# Editing a minibinder against a MORN repeat protein

The site on this MORN repeat protein from Flavobacteriaceae poses a problem of mixed chemistry. Its surface, built mostly from strands, places aromatic and aliphatic side chains beside polar and charged ones, so a binder must cover oily patches while accommodating groups that otherwise bond to water.

Target sequence: MKKLILLLIILTSCKSNSQDIKEIKYSDLDIIISKDSAMVFSVNNKLLNGKYKFIYEGSTHYALGKFVDGRGEGKSEYYIDGMLKGTNELQNGLQNDLSIIYDKTGEVKWKIEMVNGKKHGLCWTKDVGEEYYIMDKKVTKEEFEDYEQNKKRQ

Starting 70-residue minibinder: MEEFELDEDEEVDEDEEDYFGGPDALVFFASKAKNKELKEYAVEFLNKRKKGMSEEDAKEAARIIKAILK

Structure prediction before any mutation:
């Protein structure tokens, strides 16, 4: 009896419930855009905190995201039919680092380097190839390389 | 107040509608909009259609996403 109770306590402690993924419907979601252009998410006037799965009833579409005070933080993922269709990296509600979008066969279709919600670096498209950006301004590869080299000297 | 105008004549094929025509896709891609007016349009569109999207709504959502990706 005592050993079984201890085992159950250990099992529940290992699960601990910390940061379980909460499932919410898109119909319950409120979104506003803050002054700095970040999207801010809430349900019933309460800012989202923690990990969420957003579902659209009657659909195979869903998204996964982590939130701090209603702002996306870290990796977010978008799925159709159980297949990953896109990933974002978010910092304080703005895209930062790499965004990837897949086609219906699961191959990479777009790869977008982002800094604080703006295209910066390589933007690769399966059909077009390589494009380069400096803070949302399309530039040549040479211009981008010059920019990055000058930044290192400073 | 200046309003964003979307190309409502743009064709949306069946694959685009399937992949872009849901509220989950619109939320995911709206964060990529560099134009604040387009981002606001996408969010307002979603907030007004919380109960669901008709076929025409799904096509419009796909058009919004295509505009974001340009």
């Amino acid at each position: 009896m005592k050993k079984l109770i201890l085992l159950l306590i250990i099992l529940t402690s290992c699960k601990s419930n910390s940061q379980d993924i909460k499932e919410i419907k898109y119909s319950d979601l409120d979104i506003i855009i803050s002054k700095d252009s970040a999207m801010v998410f809430s349900v019933n006037n309460k800012l989202l905190n923690g990990k969420y799965k957003f579902i659209y009833e009657g659909s195979t579409h869903y998204a996964l995201g982590k939130f701090v005070d209603g702002r996306g933080e870290g990796k977010s993922e978008y799925y159709i039919d159980g297949m990953l269709k896109g990933t974002n990296e978010l910092q304080n509600g703005l895209q930062n680092d790499l965004s990837i979008i897949y086609d219906k066969t699961g191959e990479v279709k777009w790869k977008i380097e982002m800094v604080n919600g703006k295209k910066h670096g390589l933007c690769w498209t399966k059909d077009v190839g390589e494009e380069y950006y400096i803070m949302d301004k399309k530039v040549t590869k040479e211009e981008f390389e010059d920019y990055e080299q000058n930044k290192k000297r400073q | 107040m200046e309003e964003f105008e979307l190309d409502e004549d743009e064709e949306v094929d069946e694959d685009e509608e399937d992949y872009f025509g849901g509220p989950d896709a619109l939320v995911f891609f709206a964060s990529k909009a560099k134009n604040k007016e387009l981002k606001e349009y996408a969010v307002e569109f979603l907030n007004k259609r919380k109960k669901g999207m008709s076929e025409e709504d799904a096509k419009e959502a796909a058009r919004i996403i295509k505009a974001i990706l340009k």

All structures and binding changes here are computed predictions, not laboratory measurements.

## Variant 1: S31N

The model suggests that S31N raises affinity for the target. In binder helix 2, Ser31 hydrogen-bonds to target Gln95, whereas Asn31 rests against both Gln95 and Met39 of the target. The extra reach may outweigh the lost bond and a lost contact between binder Val27 and target Ile31. This variant becomes the current lead.

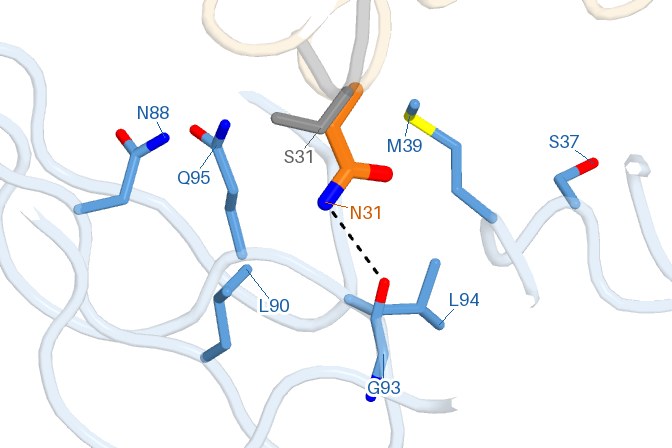
S31N near target Met39 and Gln95, with the old side chain gray, the new one orange and target residues blue. Throughout, dashed lines are the polar contacts of just the one model drawn; a bond that most other predictions lack is treated as absent in the text.

## Variant 2: F29L

In terms of binding, F29L is predicted to make the binder inferior to the current lead. Either side chain at this helix 2 position meets target Ile101, and nearby binder residues even gain contacts, so the contacts leave the decline unexplained. The binder keeps Phe29.

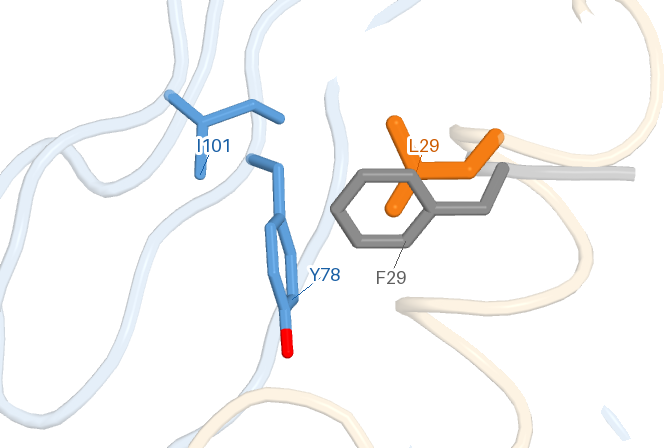
F29L beside target Tyr78 and Ile101.

## Variant 3: L69A

Carrying L69A, the binder forms a weaker predicted interaction than the current lead. Ala69, in binder helix 4, still touches target Trp110 and adds a backbone hydrogen bond to target Lys119. A methyl group probably covers the broad indole ring less well than leucine, which is retained.

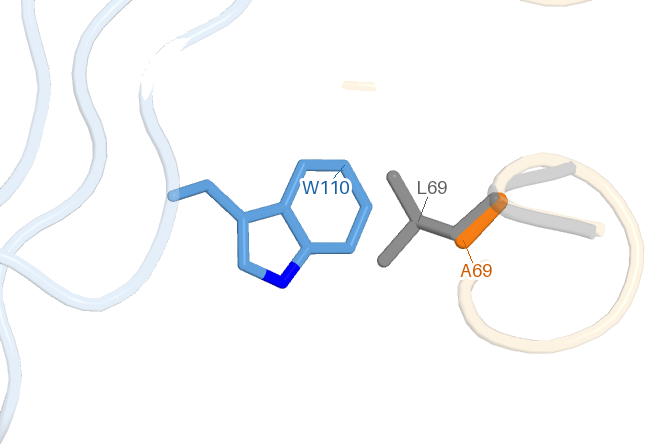
L69A beside target Trp110.

## Variant 4: N31A, K36N and V43T

Together, N31A, K36N and V43T leave modelled affinity lower than before. Binder Ala31 loses target Met39. In helix 3, binder Asn36 trades target Ile33 for a hydrogen bond to target Ser37, while Thr43 brings a hydroxyl to target Ile31 and Ile33. Poorer nonpolar coverage is plausible, but no single edit can be blamed. All are discarded.

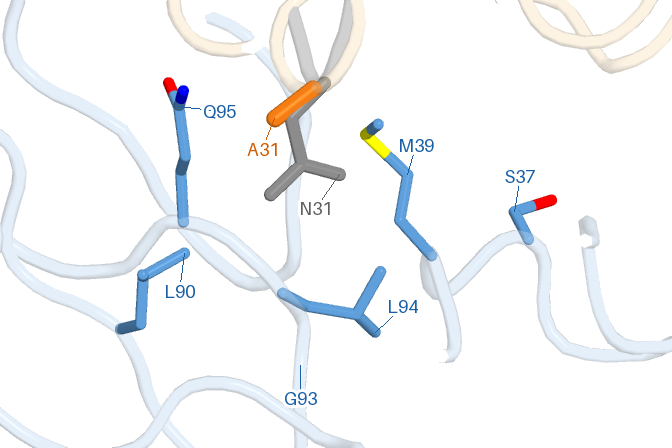
N31A near target Met39, Leu90 and Gln95.

## Variant 5: F28L

F28L is expected to make a poorer binder than the current lead. From helix 2, binder Phe28 spreads across target Tyr78, Gly86, Thr87 and Asn88, of which leucine reaches only Tyr78. A flat ring seems to suit this strand surface better than a branched chain. The ring stays.

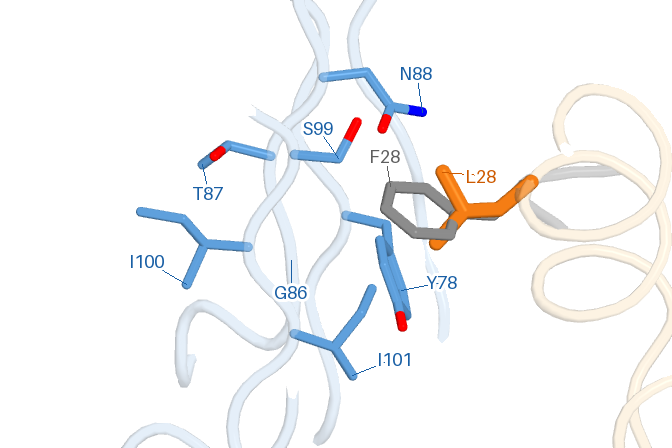
F28L against target Tyr78, Gly86, Thr87 and Asn88.

## Variant 6: K39H

With K39H, the computed interaction is weaker than that of the current lead. In binder helix 3, histidine preserves contact with target Ile33 but loses lysine's hydrogen bond to the backbone of target Ser37, probably for lack of reach. The binder keeps Lys39.

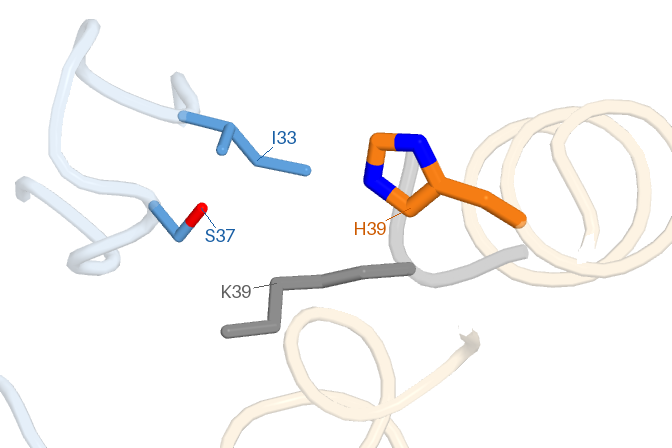
K39H beside target Ile33 and Ser37.

## Variant 7: N47Y

The model suggests that N47Y lowers affinity. Asn47, in binder helix 3, hydrogen-bonds to the backbone of target Ile31, while tyrosine finds no lasting partner. The compact amide appears to fit a backbone group that the bulky ring cannot use, and it is retained.

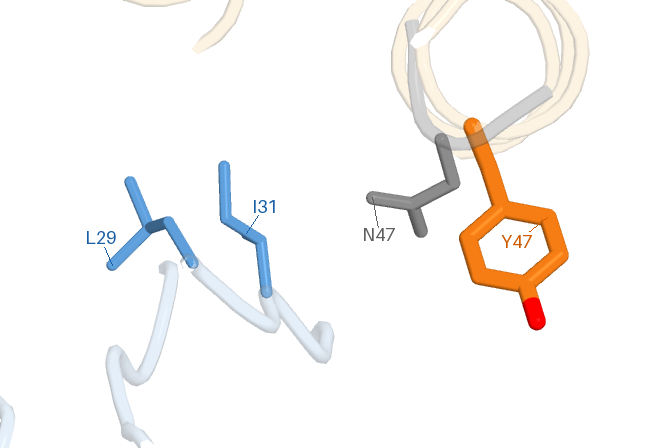
N47Y near target Leu29 and Ile31.

## Variant 8: P23A, F28H and K39H

For binding, P23A, F28H and K39H give a design predicted to be inferior to the current lead. Binder Ala23 preserves proline's partners. Binder His28 hydrogen-bonds to target Ser76 but leaves target Tyr78, Gly86 and Thr87, and binder His39 again misses the target Ser37 backbone. The binder also shifts on the target, separating its Asp24 from target His61. Since K39H is unfavorable alone, the effect of F28H is unresolved. None is kept.

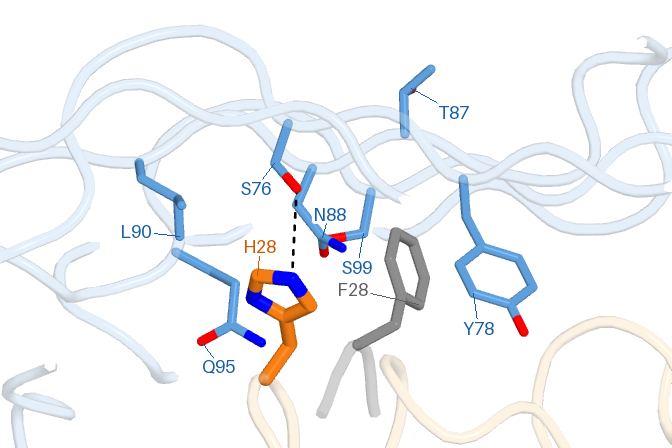
F28H near target Ser76, Tyr78, Asn88 and Gln95.

## Variant 9: K32R

Carrying K32R, the binder is expected to hold the target more weakly than the current lead does. Lys32, in binder helix 2, hydrogen-bonds to target Asn88, Gln95 and Ser99. Arginine reaches target Ile112 but loses the Asn88 bond, and binder Asn47 loses its bond to the target backbone. The broader charged group may fit awkwardly, and the edit is dropped.

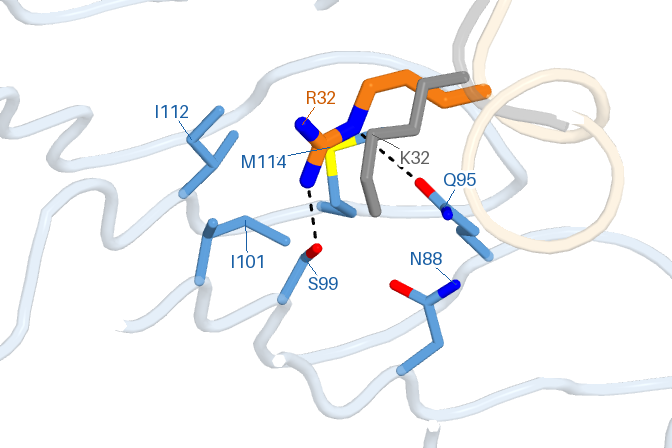
K32R among target Asn88, Gln95, Ser99 and Ile112.

## Variant 10: V27I

V27I leaves modelled affinity about where it was. In binder helix 2, isoleucine keeps valine's contacts with target Tyr26 and Phe41 and adds target Ile31. The extra packing brings no evident benefit, so the current lead stands.

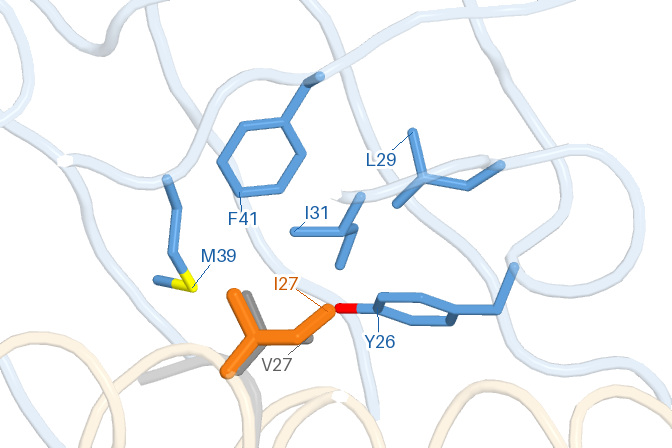
V27I beside target Tyr26, Ile31 and Phe41.

## Variant 11: K32L

In terms of binding, K32L is predicted to make the binder superior to the current lead. Binder Leu32 gives up lysine's hydrogen bonds and lies against target Gln95 and Met114, while binder Asn31 exchanges target Gln95 for Leu90. Burying a charge means stripping away its water, a cost those bonds may not repay and leucine avoids. The edit is carried forward.

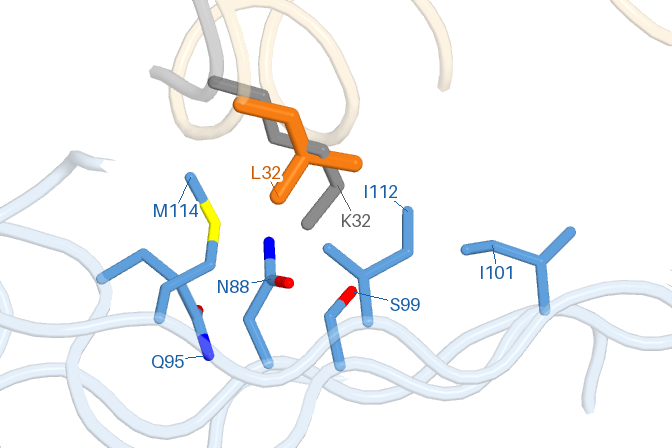
K32L among target Asn88, Gln95, Ser99 and Met114.

## Variant 12: D24F

With D24F, the binder forms a stronger computed interaction than the current lead. Asp24, in binder helix 2, touches target Tyr26, His61 and Tyr78 and hydrogen-bonds to that histidine. Phenylalanine nestles among target Tyr26, Phe54, Ile55, Tyr56, His61, Tyr62 and Ala63, an aromatic-rich patch that likely suits a ring better than a carboxylate. The backbones of binder Leu46 and Arg49 also gain hydrogen bonds to target Tyr26. This becomes the current lead.

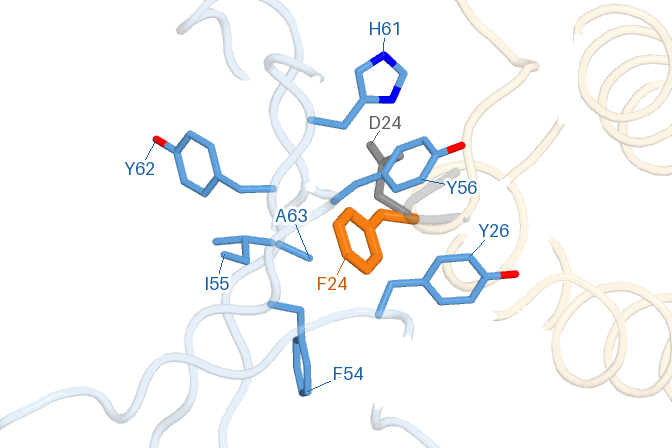
D24F among target Tyr26, Phe54, Tyr56, His61 and Tyr62.

## Variant 13: K50E

The model suggests that K50E leaves affinity lower than before. From a binder loop, Lys50 forms a salt bridge with target Asp30 and a hydrogen bond to the target Leu29 backbone. Glutamate can supply neither and only grazes target Ser27, which probably explains the decline. Lysine stays.

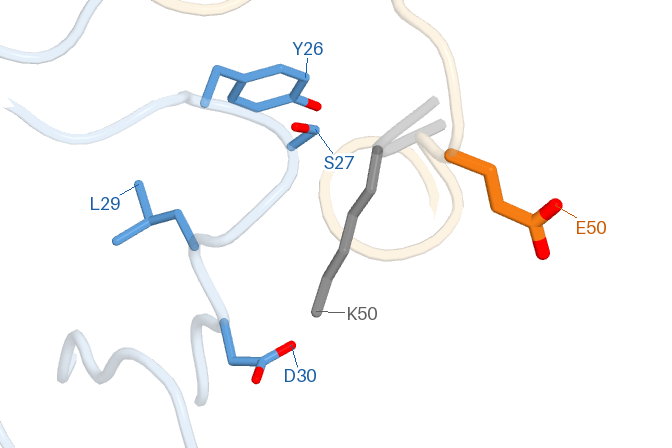
K50E near target Ser27, Leu29 and Asp30.

## Variant 14: N31M

N31M puts expected binding on par with the current lead. Binder Met31 keeps target Met39 and exchanges target Gln95 for Phe41 and Leu90. The two sets of contacts may be of similar value, suggesting tolerance for polar or nonpolar chemistry here. The binder keeps Asn31.

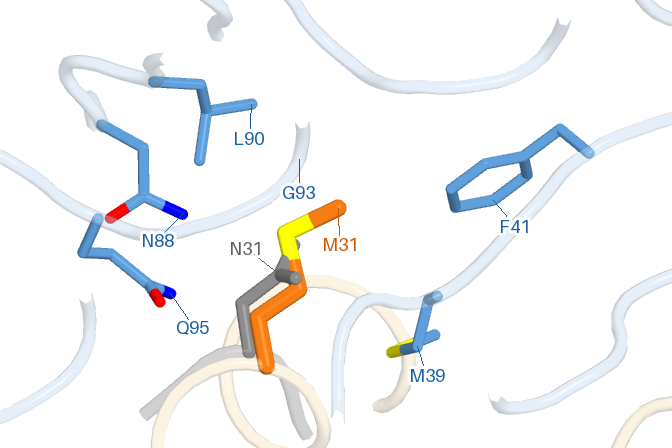
N31M among target Met39, Phe41, Leu90 and Gln95.

## Variant 15: P23L, F24Y and F29M

Carrying P23L, F24Y and F29M, the binder has a far weaker predicted interaction than the current lead. Binder Leu23 and Met29 keep their predecessors' partners. Binder Tyr24 hydrogen-bonds to the backbones of target Tyr26 and Ile55 and swaps target Tyr56 for Tyr78, while binder Arg49 loses its bond to target Tyr26. These contacts hardly explain so large a drop. Burying a hydroxyl or removing proline's rigidity could contribute, but the edits cannot be separated. All are discarded.

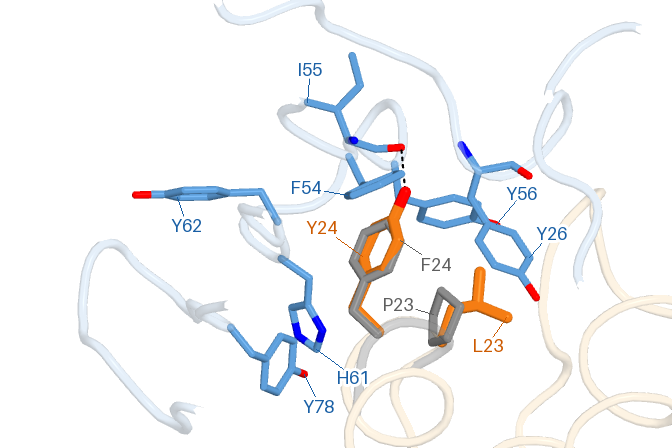
F24Y and P23L near target Tyr26, Ile55, Tyr56 and Tyr78.

## Variant 16: F24R, L46I and G52V

F24R, L46I and G52V together lower modelled affinity. Binder Arg24 retains only target Tyr56 from the aromatic patch, and binder Pro23 loses its contacts. In helix 3, binder Ile46 lacks the backbone hydrogen bond to target Tyr26, and binder loop residue Val52 has no stable partner. Vacating the patch is a likely cause, though it is not isolated. The current lead stands.

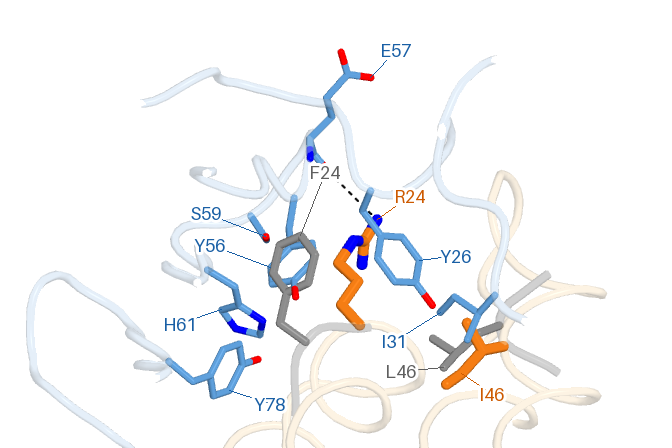
F24R and L46I near target Tyr26, Ile31, Tyr56 and His61.

## Variant 17: M1A

For binding, M1A is predicted to leave the design level with the current lead. Neither side chain at the binder's N-terminus engages the target consistently, which fits a neutral result. The edit is not kept.

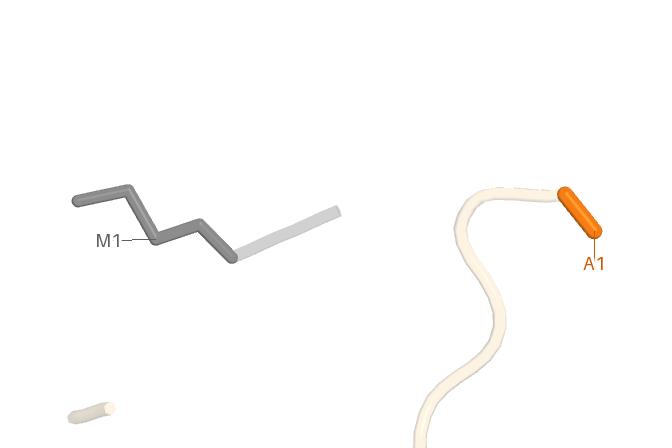
M1A, with the old binder overlaid on the new pose and no target residue close enough to draw.

## Variant 18: M1R, V27A and K34R

With M1R, V27A and K34R, the computed interaction roughly matches that of the current lead. Binder Arg1 stays unengaged, and binder Ala27 loses target Phe41, only brushing target Met39. Binder loop residue Arg34 gains a salt bridge to target Asp136 but approaches the like charge of target Lys119. Gains and losses may cancel, and none of the edits is kept.

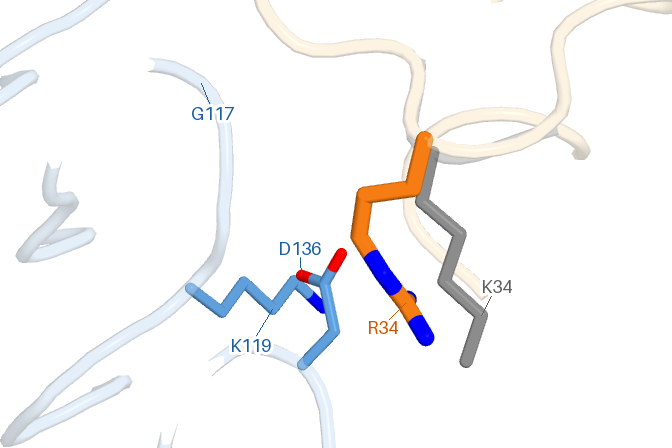
K34R near target Lys119 and Asp136.

## Variant 19: Y19Q, V27M and F28H

The model suggests that Y19Q, V27M and F28H together raise affinity. In helix 1, binder Gln19 keeps a hydrogen bond to the target Tyr102 backbone while shedding target Lys85 and Asp103. Binder Met27 reaches target Tyr26 as well as Phe41. Binder His28 preserves phenylalanine's packing, unlike in variant 8, and adds hydrogen bonds to target Asn88 and Ser99. A polar ring may suit this mixed surface, but the credit belongs to the combination, which is carried forward.

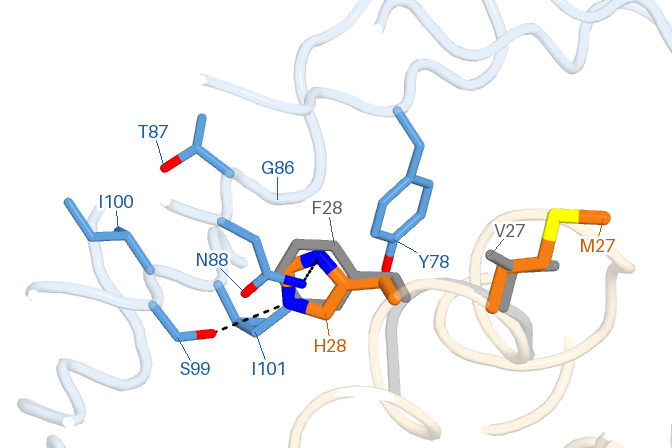
F28H and V27M, with target Tyr78, Asn88, Ser99 and Ile101.

## The resulting design

Variant 19 is the best overall. It carries Y19Q, D24F, V27M, F28H, S31N and K32L, and is predicted to bind far better than the starting design, with a confidently modelled interface.

Final sequence: MEEFELDEDEEVDEDEEDQFGGPFALMHFANLAKNKELKEYAVEFLNKRKKGMSEEDAKEAARIIKAILK

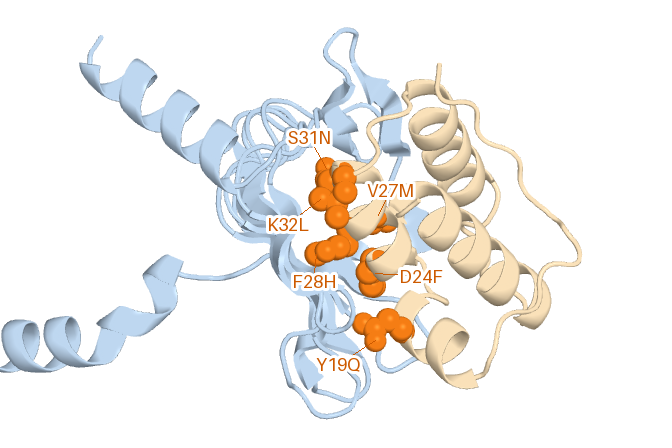
The final complex, with the target pale blue, the binder pale orange and side chains that differ from the start as orange spheres.

## What this target wants from a binder

The predictions favor an interface centered on binder helix 2. Position 24 does best with phenylalanine in the aromatic patch around target Tyr26 and Tyr56. Position 32 prefers leucine near target Met114 to lysine or arginine, despite their hydrogen bonds. Position 28 favors a flat ring across target Tyr78 and Asn88, either phenylalanine or, alongside binder Gln19 and Met27, histidine. Binder position 29 prefers phenylalanine to leucine, and position 31 accepts asparagine or methionine, both of which reach target Met39.

Around that center, the predictions favor keeping binder Lys39 and Asn47 for hydrogen bonds to the target backbone, binder Lys50 opposite target Asp30, and binder Leu69 against target Trp110. They argue against charge at binder positions 24 and 32, removing the rings at 28 and 29, shrinking 69, and replacing the outer polar anchors with side chains that cannot make the same bonds.